The target is Podosporapepsin, from Plectosphaerellaceae.

Target sequence: MPALASPVFTSNLQAGRPGNYNFGFVARNEYTGRIGYTPVTKRNPYWEIKVDGTQIGGGEYNKTTTLDRVIVDTGTTLLMLPDEHVDAYYDQVEGARFSPSWAAYLFPCDATLPDWTFGLGDYRGKVPGRYVRYNQVNETHCFGGIQSSAGIPFAIFGAALLKAQFAVFDYVEADREGAAKGLASRISR

Starting binder: QPPIILREGESKTRKYKLMNPGELYELALEIVENNPGSNLVDLIVIIDADDDGEQTLTIKVSRKR

This is the structural model for those sequences.
Amino acid sequence: MPALASPVFTSNLQAGRPGNYNFGFVARNEYTGRIGYTPVTKRNPYWEIKVDGTQIGGGEYNKTTTLDRVIVDTGTTLLMLPDEHVDAYYDQVEGARFSPSWAAYLFPCDATLPDWTFGLGDYRGKVPGRYVRYNQVNETHCFGGIQSSAGIPFAIFGAALLKAQFAVFDYVEADREGAAKGLASRISR
Amino acid sequence: QPPIILREGESKTRKYKLMNPGELYELALEIVENNPGSNLVDLIVIIDADDDGEQTLTIKVSRKR
């Protein structure tokens, strides 16, 4: 059977403009730095990884055991996390509050949003705070791009994160377990 | 929907709904399978996504040789 040149594909989503997916190769001109690879504990239809720590803004990097199951999902819009991580993020956003009627965190649209950082071993990936603003819900308040994953057994790295990351979905050992997921800083255009 | 089949130098464009990683990869493999004998270096599969990455996918597929 015919096959791709290499059993990989990449996600290069952009904020405020169309992005792309490449199949069969990794384009070096689409990212900066080195790709931080991590094992995938489950692939297809989603890529499940373990995230070992987080950092909010200029705060400390905190190790965690509550992000042992994170799916990387090109089909999901939001960055969805366990409540402890969502609450910790919005504690740093002036005027942010959980809205029972929206079942979501909202915040004043002019609020300063800290960056959100995650870790995979030595790799650190950053979601700029400006990407956390998803939609405006009224004249003064915005819907957060980071929301609770309550009710599901895993966190989700959706487009809110993927538009800040160059993602490599590597099937290089697809005839066995242990396929790899790579992340790098995306070249912003 | 007919399969994407390309002659040398031909390009086709199609729109799809949002897809998870497994669906994206399976679509790419289907296109390769339906164009046997093509040089994979010359079969370029590009799936565009908007700024949210999940609203509309436009596939532009070109065959060079």
């Amino acid at each position: 059977m015919p096959a791709l040149a290499s059993p990989v594909f990449t996600s290069n989503l952009q904020a405020g403009r169309p992005g792309n997916y490449n199949f069969g190769f990794v384009a070096r001109n689409e990212y900066t730095g080195r790709i931080g690879y991590t094992p995938v504990t489950k692939r297809n239809p989603y890529w499940e990884i373990k995230v070992d720590g987080t950092q909010i803004g200029g705060g400390e990097y905190n190790k965690t055991t509550t992000l042992d199951r994170v799916i990387v999902d090109t089909g999901t819009t939001l960055l969805m996390l366990p409540d402890e991580h969502v609450d910790a993020y919005y504690d740093q956003v002036e005027g942010a509050r959980f809205s029972p009627s929206w079942a979501a965190y909202l915040f004043p649209c002019d609020a300063t949003l800290p960056d959100w950082t995650f870790g995979l071993g030595d790799y650190r990936g950053k979601v700029p705070g400006r990407y956390v603003r998803y939609n405006q819900v009224n004249e003064t308040h915005c819907f957060g791009g980071i929301q609770s994953s309550a009710g599901i057994p895993f966190a989700i790295f959706g487009a809110a994160l993927l538009k800040a990351q160059f993602a490599v979905f590597d099937y290089v050992e697809a005839d066995r377990e242990g396929a790899a997921k790579g992340l790098a800083s995306r070249i912003s255009r | 929907q007919p399969p994407i089949i390309l002659r040398e130098g031909e390009s086709k464009t199609r729109k799809y709904k949002l897809m998870n990683p497994g669906e994206l990869y399976e679509l790419a493999l289907e296109i390769v399978e339906n164009n046997p004998g093509s040089n994979l270096v010359d079969l370029i599969v590009i799936i565009d996504a908007d700024d949210d990455g999940e609203q509309t996918l436009t596939i532009k597929v070109s065959r060079k040789r």

The structures and the effects of each sequence change are inferred from computational predictions, not measured.

The first step is I47V, in the binder's second strand, where I47 rests against target Y21. Once it is adopted, the binder is predicted to bind far more tightly, and this becomes the best design so far. V47 touches target G19, N20 and Y21 and makes a backbone hydrogen bond with G19, while binder V41 gains one with target A3. The shorter side chain probably lets the strand settle close enough to pair with the target's backbone.

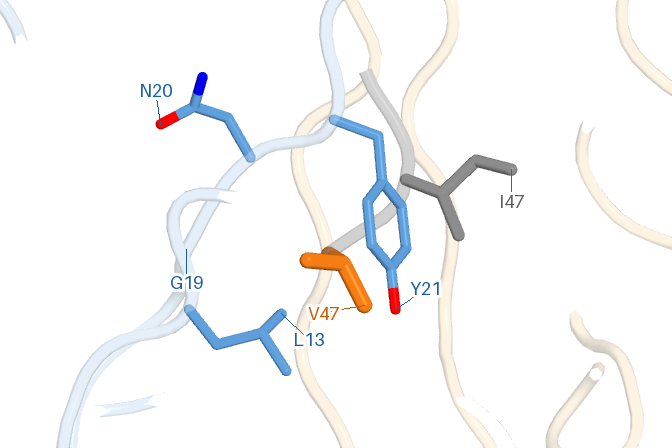
I47V beside target L13, G19, N20 and Y21 (blue), with the old side chain (gray) overlaid on the pose of the new (orange). Here and below, any dashes link polar atoms that lie close in one sampled model; the text follows the consensus of the predictions, so the two can differ.

Next come M19E, N20Y, L29W and I44T. Binder M19 hydrogen-bonds through its backbone to target T74 and G75, its neighbor N20 grazes that area, and binder L29 and I44 contact target L4 and F25, respectively. The predicted effect on the binder's hold: far looser. No reliable pose emerges, so the contacts cannot tell us which substitution is responsible.

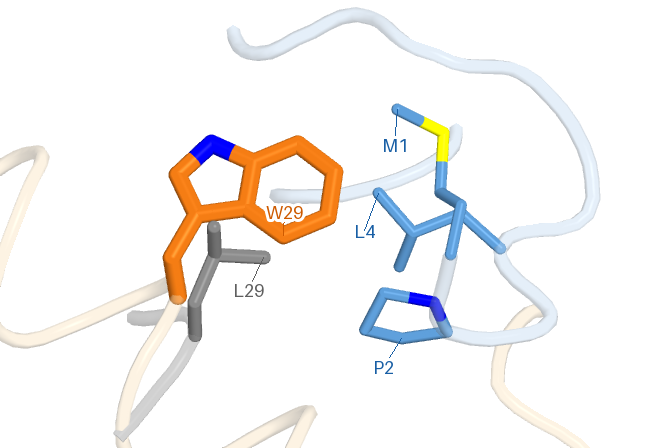
L29W, with target M1, P2 and L4.

L40A trims a second-strand leucine lying against target A3 and A5. With it, the modelled binder appears to bind about as tightly, and L40 stays. The alanine still reaches target A5, although binder K64 no longer does. The leucine's extra bulk seems to add little in this pose.

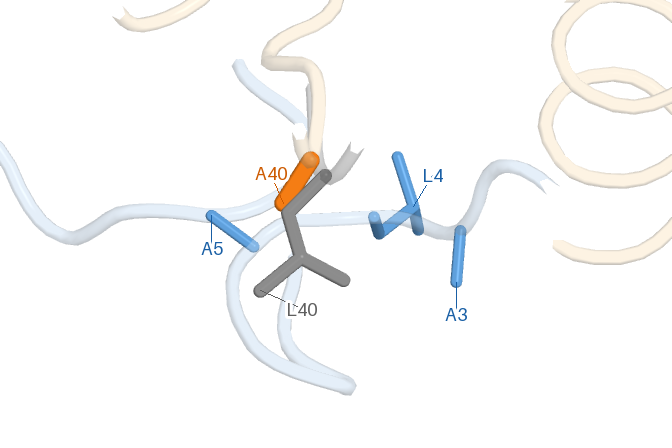
L40A, with target A3, L4 and A5.

E54Y alters a binder loop residue that has no consistent contact with the target. Once it is made, the binder is expected to bind as before, and it is not kept. The tyrosine finds no steady partner either, presumably because it sits too far from the interface.

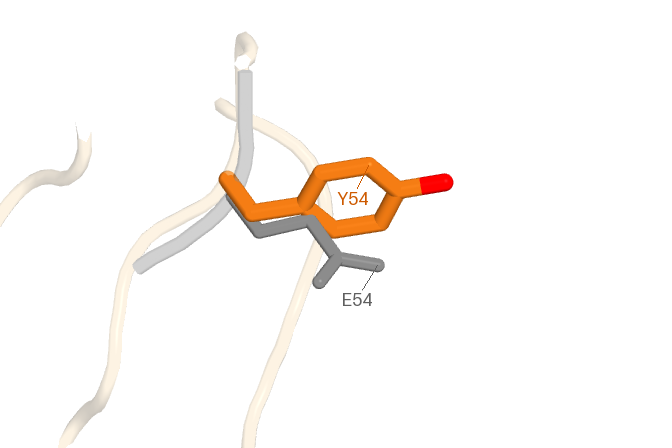
E54Y, with no target residue near enough to draw.

The next step combines L18V, P21K, E33V and L43I. P21, in the binder's first helix, nestles among target F9, W47, D73 and F169. Binder L18 touches target G75, E33 brushes target P2, and L43 both packs and pairs backbones with target F23. The computed hold is far looser, and the binder cannot be placed with confidence. I suspect the lysine, a long, charged side chain in a largely aromatic pocket, but it is not tested alone.

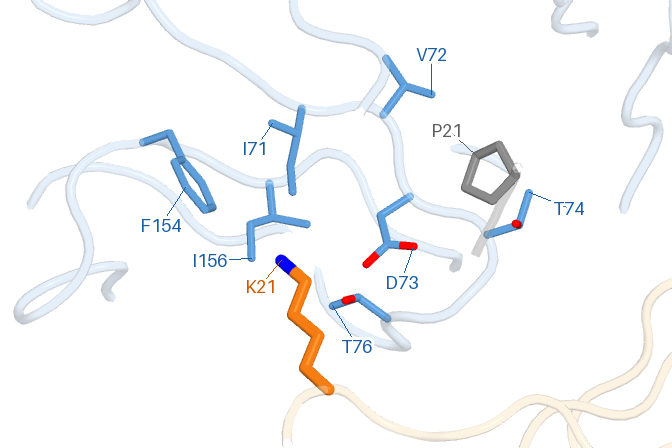
P21K overlaid on the earlier pose, with target residues including V72, D73, T74 and F154.

Now L18K, N20R, L24F and L43F go in together. Binder L18 and N20 lie by target G75, L24 sits against target Y21, F23 and T74, and L43 against target F23. With these, the binder appears in the prediction to bind much less tightly. K18 hydrogen-bonds to target T77, R20 meets target Y46, and both phenylalanines touch target F23, yet binder V41 loses its backbone bond to target A3. Two larger rings may crowd the strand out of position, though the four effects cannot be separated.

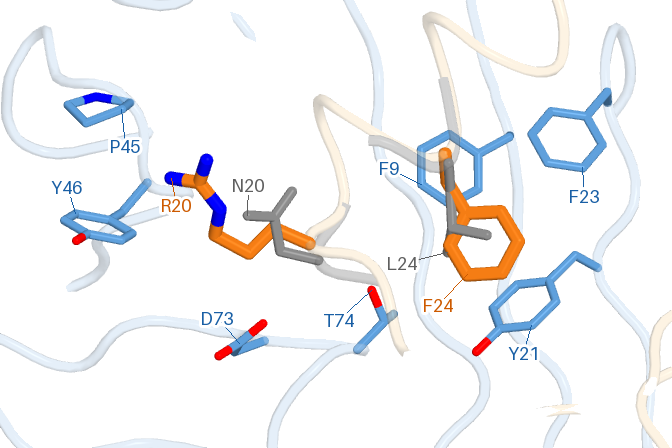
L24F and N20R, with target F9, Y21, F23, Y46 and their neighbors.

Another set is N20R, S38V, N39D and L40A. Binder N20 skims target Y46 and D73 through G75. The other three face the target's N-terminus: S38 touches M1, N39 pairs backbones with A3, and L40 contacts A3 and A5. Once these are in, the binder is predicted to bind more tightly, and all four join V47 in the best design so far.

The pose shifts. R20 lies against target Y46, V38 only grazes target A3, and A40 moves to target F25. Binder D39, V41 and L43 now make backbone hydrogen bonds with target A5, F23 and Y21, respectively, V41 giving up its bonds to target A3 and A5. This new strand register plausibly explains the gain, but no single substitution can claim it.

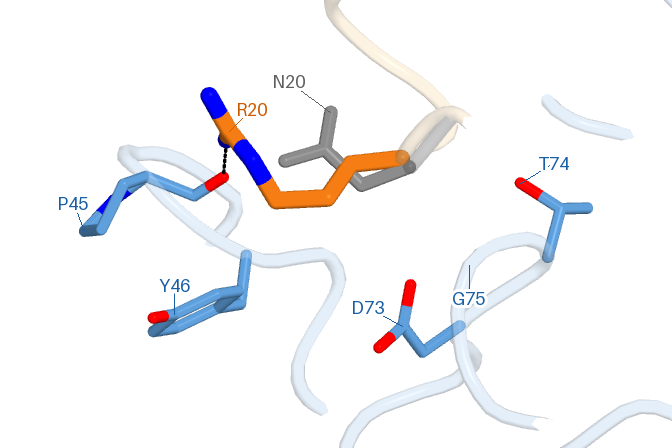
N20R, with target P45, Y46, D73, T74 and G75.

V32N changes a helix valine that contacts target P2, A3 and L4. The predicted effect on the hold: far looser, with no dependable pose. Asparagine is similar in size but polar, so the likely cost is putting an amide against a nonpolar stretch.

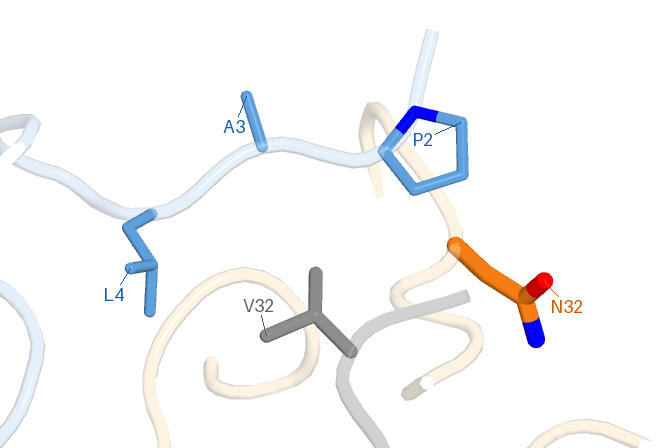
V32N overlaid on the earlier pose, with target P2, A3 and L4.

E33S, D39W, L43A and Q55F follow. Binder E33 and Q55 only brush target P2 and Y21, respectively, whereas D39 pairs with target A5, and L43 pairs with target Y21 and touches F23. With this set, the modelled binder appears to bind much less tightly. Its placement is too uncertain to read contacts from, and the cause remains open.

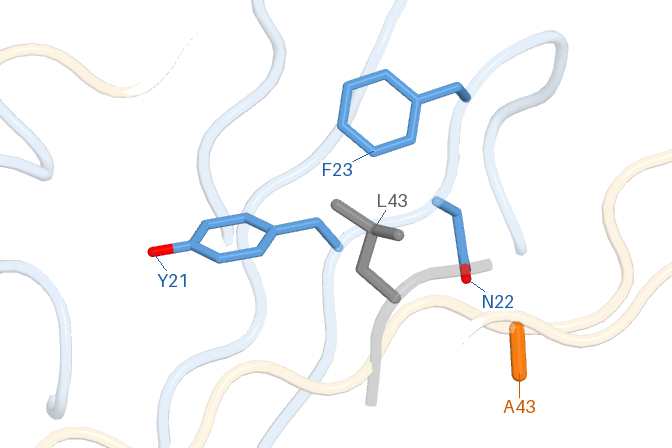
L43A overlaid on the earlier pose, with target Y21, N22 and F23.

D42S replaces a strand aspartate in glancing contact with target N20, Y21 and N22. Once it is made, predicted binding is much as before, so D42 stays. The serine hydrogen-bonds to target N22, but the salt bridge from binder D48 to target K163 is lost. The gains and losses may simply cancel.

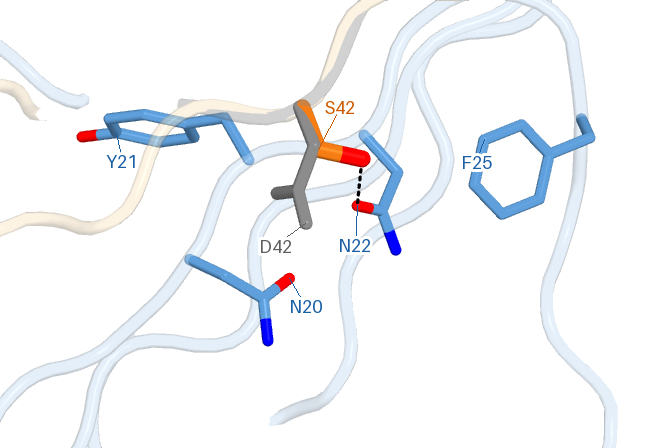
D42S, with target N20, Y21, N22 and F25.

L24N swaps the helix leucine lying on target Y21, F23 and T74. The computed hold is far looser, and no trustworthy pose is found. Those aromatic rings probably need a hydrophobic partner, and an amide buried there would shed water with little in return.

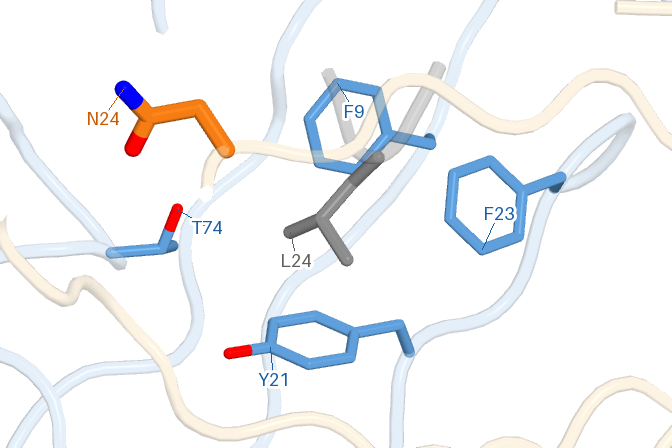
L24N overlaid on the earlier pose, with target F9, Y21, F23 and T74.

L43K alters the strand leucine that also covers target Y21 and F23. With it, the binder appears in the model to bind far less tightly. The backbone bond to target Y21 survives, but packing against both rings disappears. That loss may matter, as may bringing a charge up to a nonpolar surface.

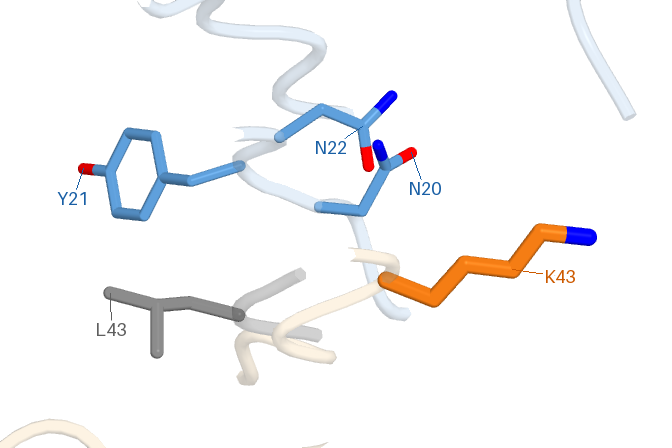
L43K, with the old binder overlaid on the new pose beside target N20, Y21 and N22.

The next step makes R20N, L29Q, A40Y and L43A. The first three positions contact target Y46, L4 and F25, respectively, and L43 contacts target Y21 and F23. Once they are changed, the binder is expected to bind about as before, and the set is not carried forward. Binder N20 still touches target Y46, Q29 loses steady contact, and A43 keeps only its backbone bond, while Y40 spreads over target A5, G24 and F25. The tyrosine may compensate for lost packing. Either way, leucine at 43 is dispensable here, suggesting that lysine's charge or length contributes to the L43K penalty.

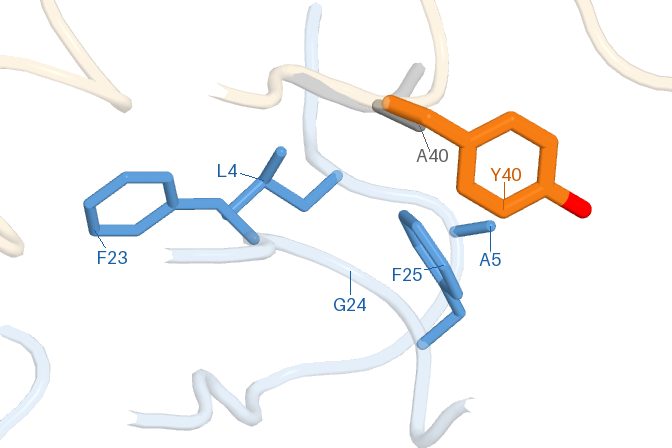
A40Y, with target L4, A5, F23, G24 and F25.

R20Q replaces the loop arginine resting on target Y46. The predicted effect on the hold: neither tighter nor looser, and R20 stays. Glutamine only skims target Y46 and D73 through G75, so the arginine's packing seems to contribute little.

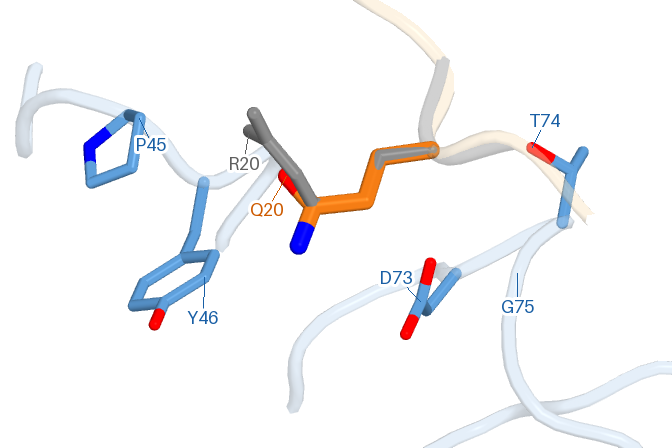
R20Q, with target P45, Y46, D73, T74 and G75.

Then come M19N, R20L, E33M and A40P. Binder M19 bonds through its backbone to target T74 and G75, R20 touches target Y46, E33 grazes target P2, and A40 meets target F25. With these, the modelled binder appears to bind much less tightly. The pose shifts: L20 keeps target Y46, but N19 loses the backbone bonds, P40 moves to target L4, and binder L24 leaves target F23. Proline lacks an amide hydrogen and suits strands poorly, so it may upset the register, though the loop changes could matter as much.

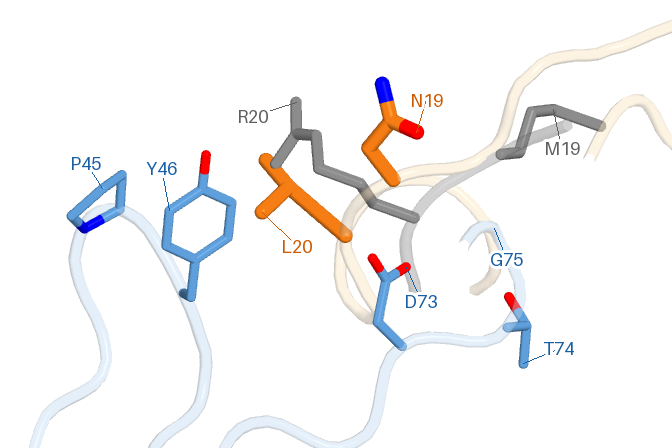
R20L and M19N, with target P45, Y46, D73, T74 and G75.

D42Q returns to the aspartate that lightly touches target N20, Y21 and N22. Once it is made, the binder is predicted to bind as before, and it is not kept. Glutamine contacts target N20 and hydrogen-bonds to N22, while binder V45 loses its packing against target G19. As with serine, the added bond seems to buy little, perhaps because water serves about as well.

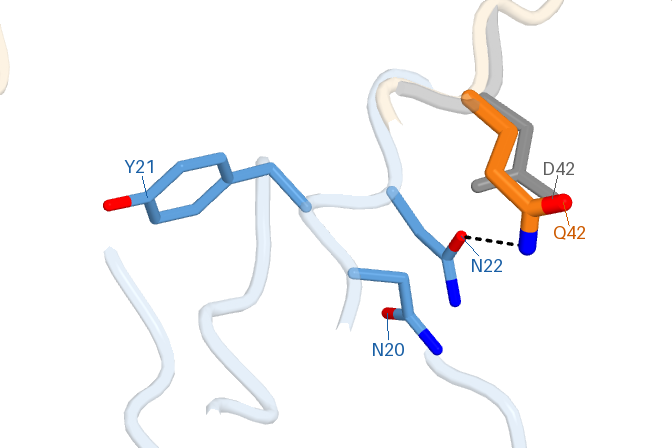
D42Q, with target N20, Y21 and N22.

The best design overall carries N20R, S38V, N39D, L40A and I47V. It is predicted to bind far more tightly than the start, with a confidently modelled interface.

Its sequence: QPPIILREGESKTRKYKLMRPGELYELALEIVENNPGVDAVDLIVIVDADDDGEQTLTIKVSRKR

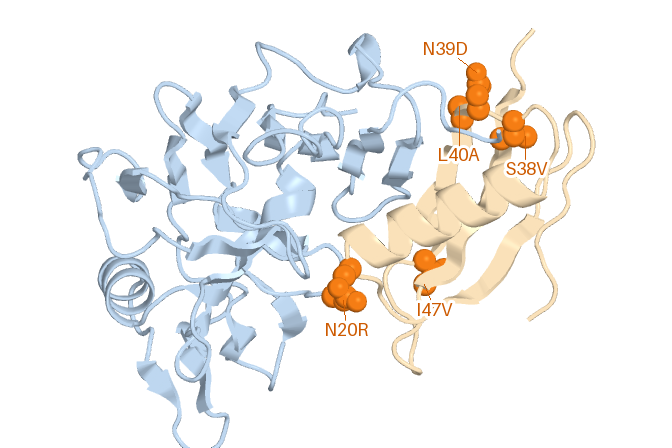
The final complex, with the target pale blue, the binder pale orange and side chains that differ from the start as orange spheres.

The predictions favor a binder that offers this target a hydrophobic helix face and a closely paired strand. On the helix, compact P21 fits among target F9, W47 and F169, L24 covers target Y21 and F23, and V32 meets the target's N-terminus. Aromatic Y25 and small A28 complete that face but are untested. Along the strand, binder D39, V41, L43 and V45 pair backbones with target A5, F23, Y21 and G19, and valine is favored over isoleucine at 47. In the binder's loop, the backbone of M19 holds target T74 and G75.

The clearest things to avoid are a polar amide at binder 24 or 32 and lysine at 43. Lysine at 21, proline at 40 and paired phenylalanines at 24 and 43 are suspect, but only from combined substitutions. Binder positions 20, 42 and 54 tolerate the single substitutions tried, and an extra hydrogen bond from 42 brings no predicted gain.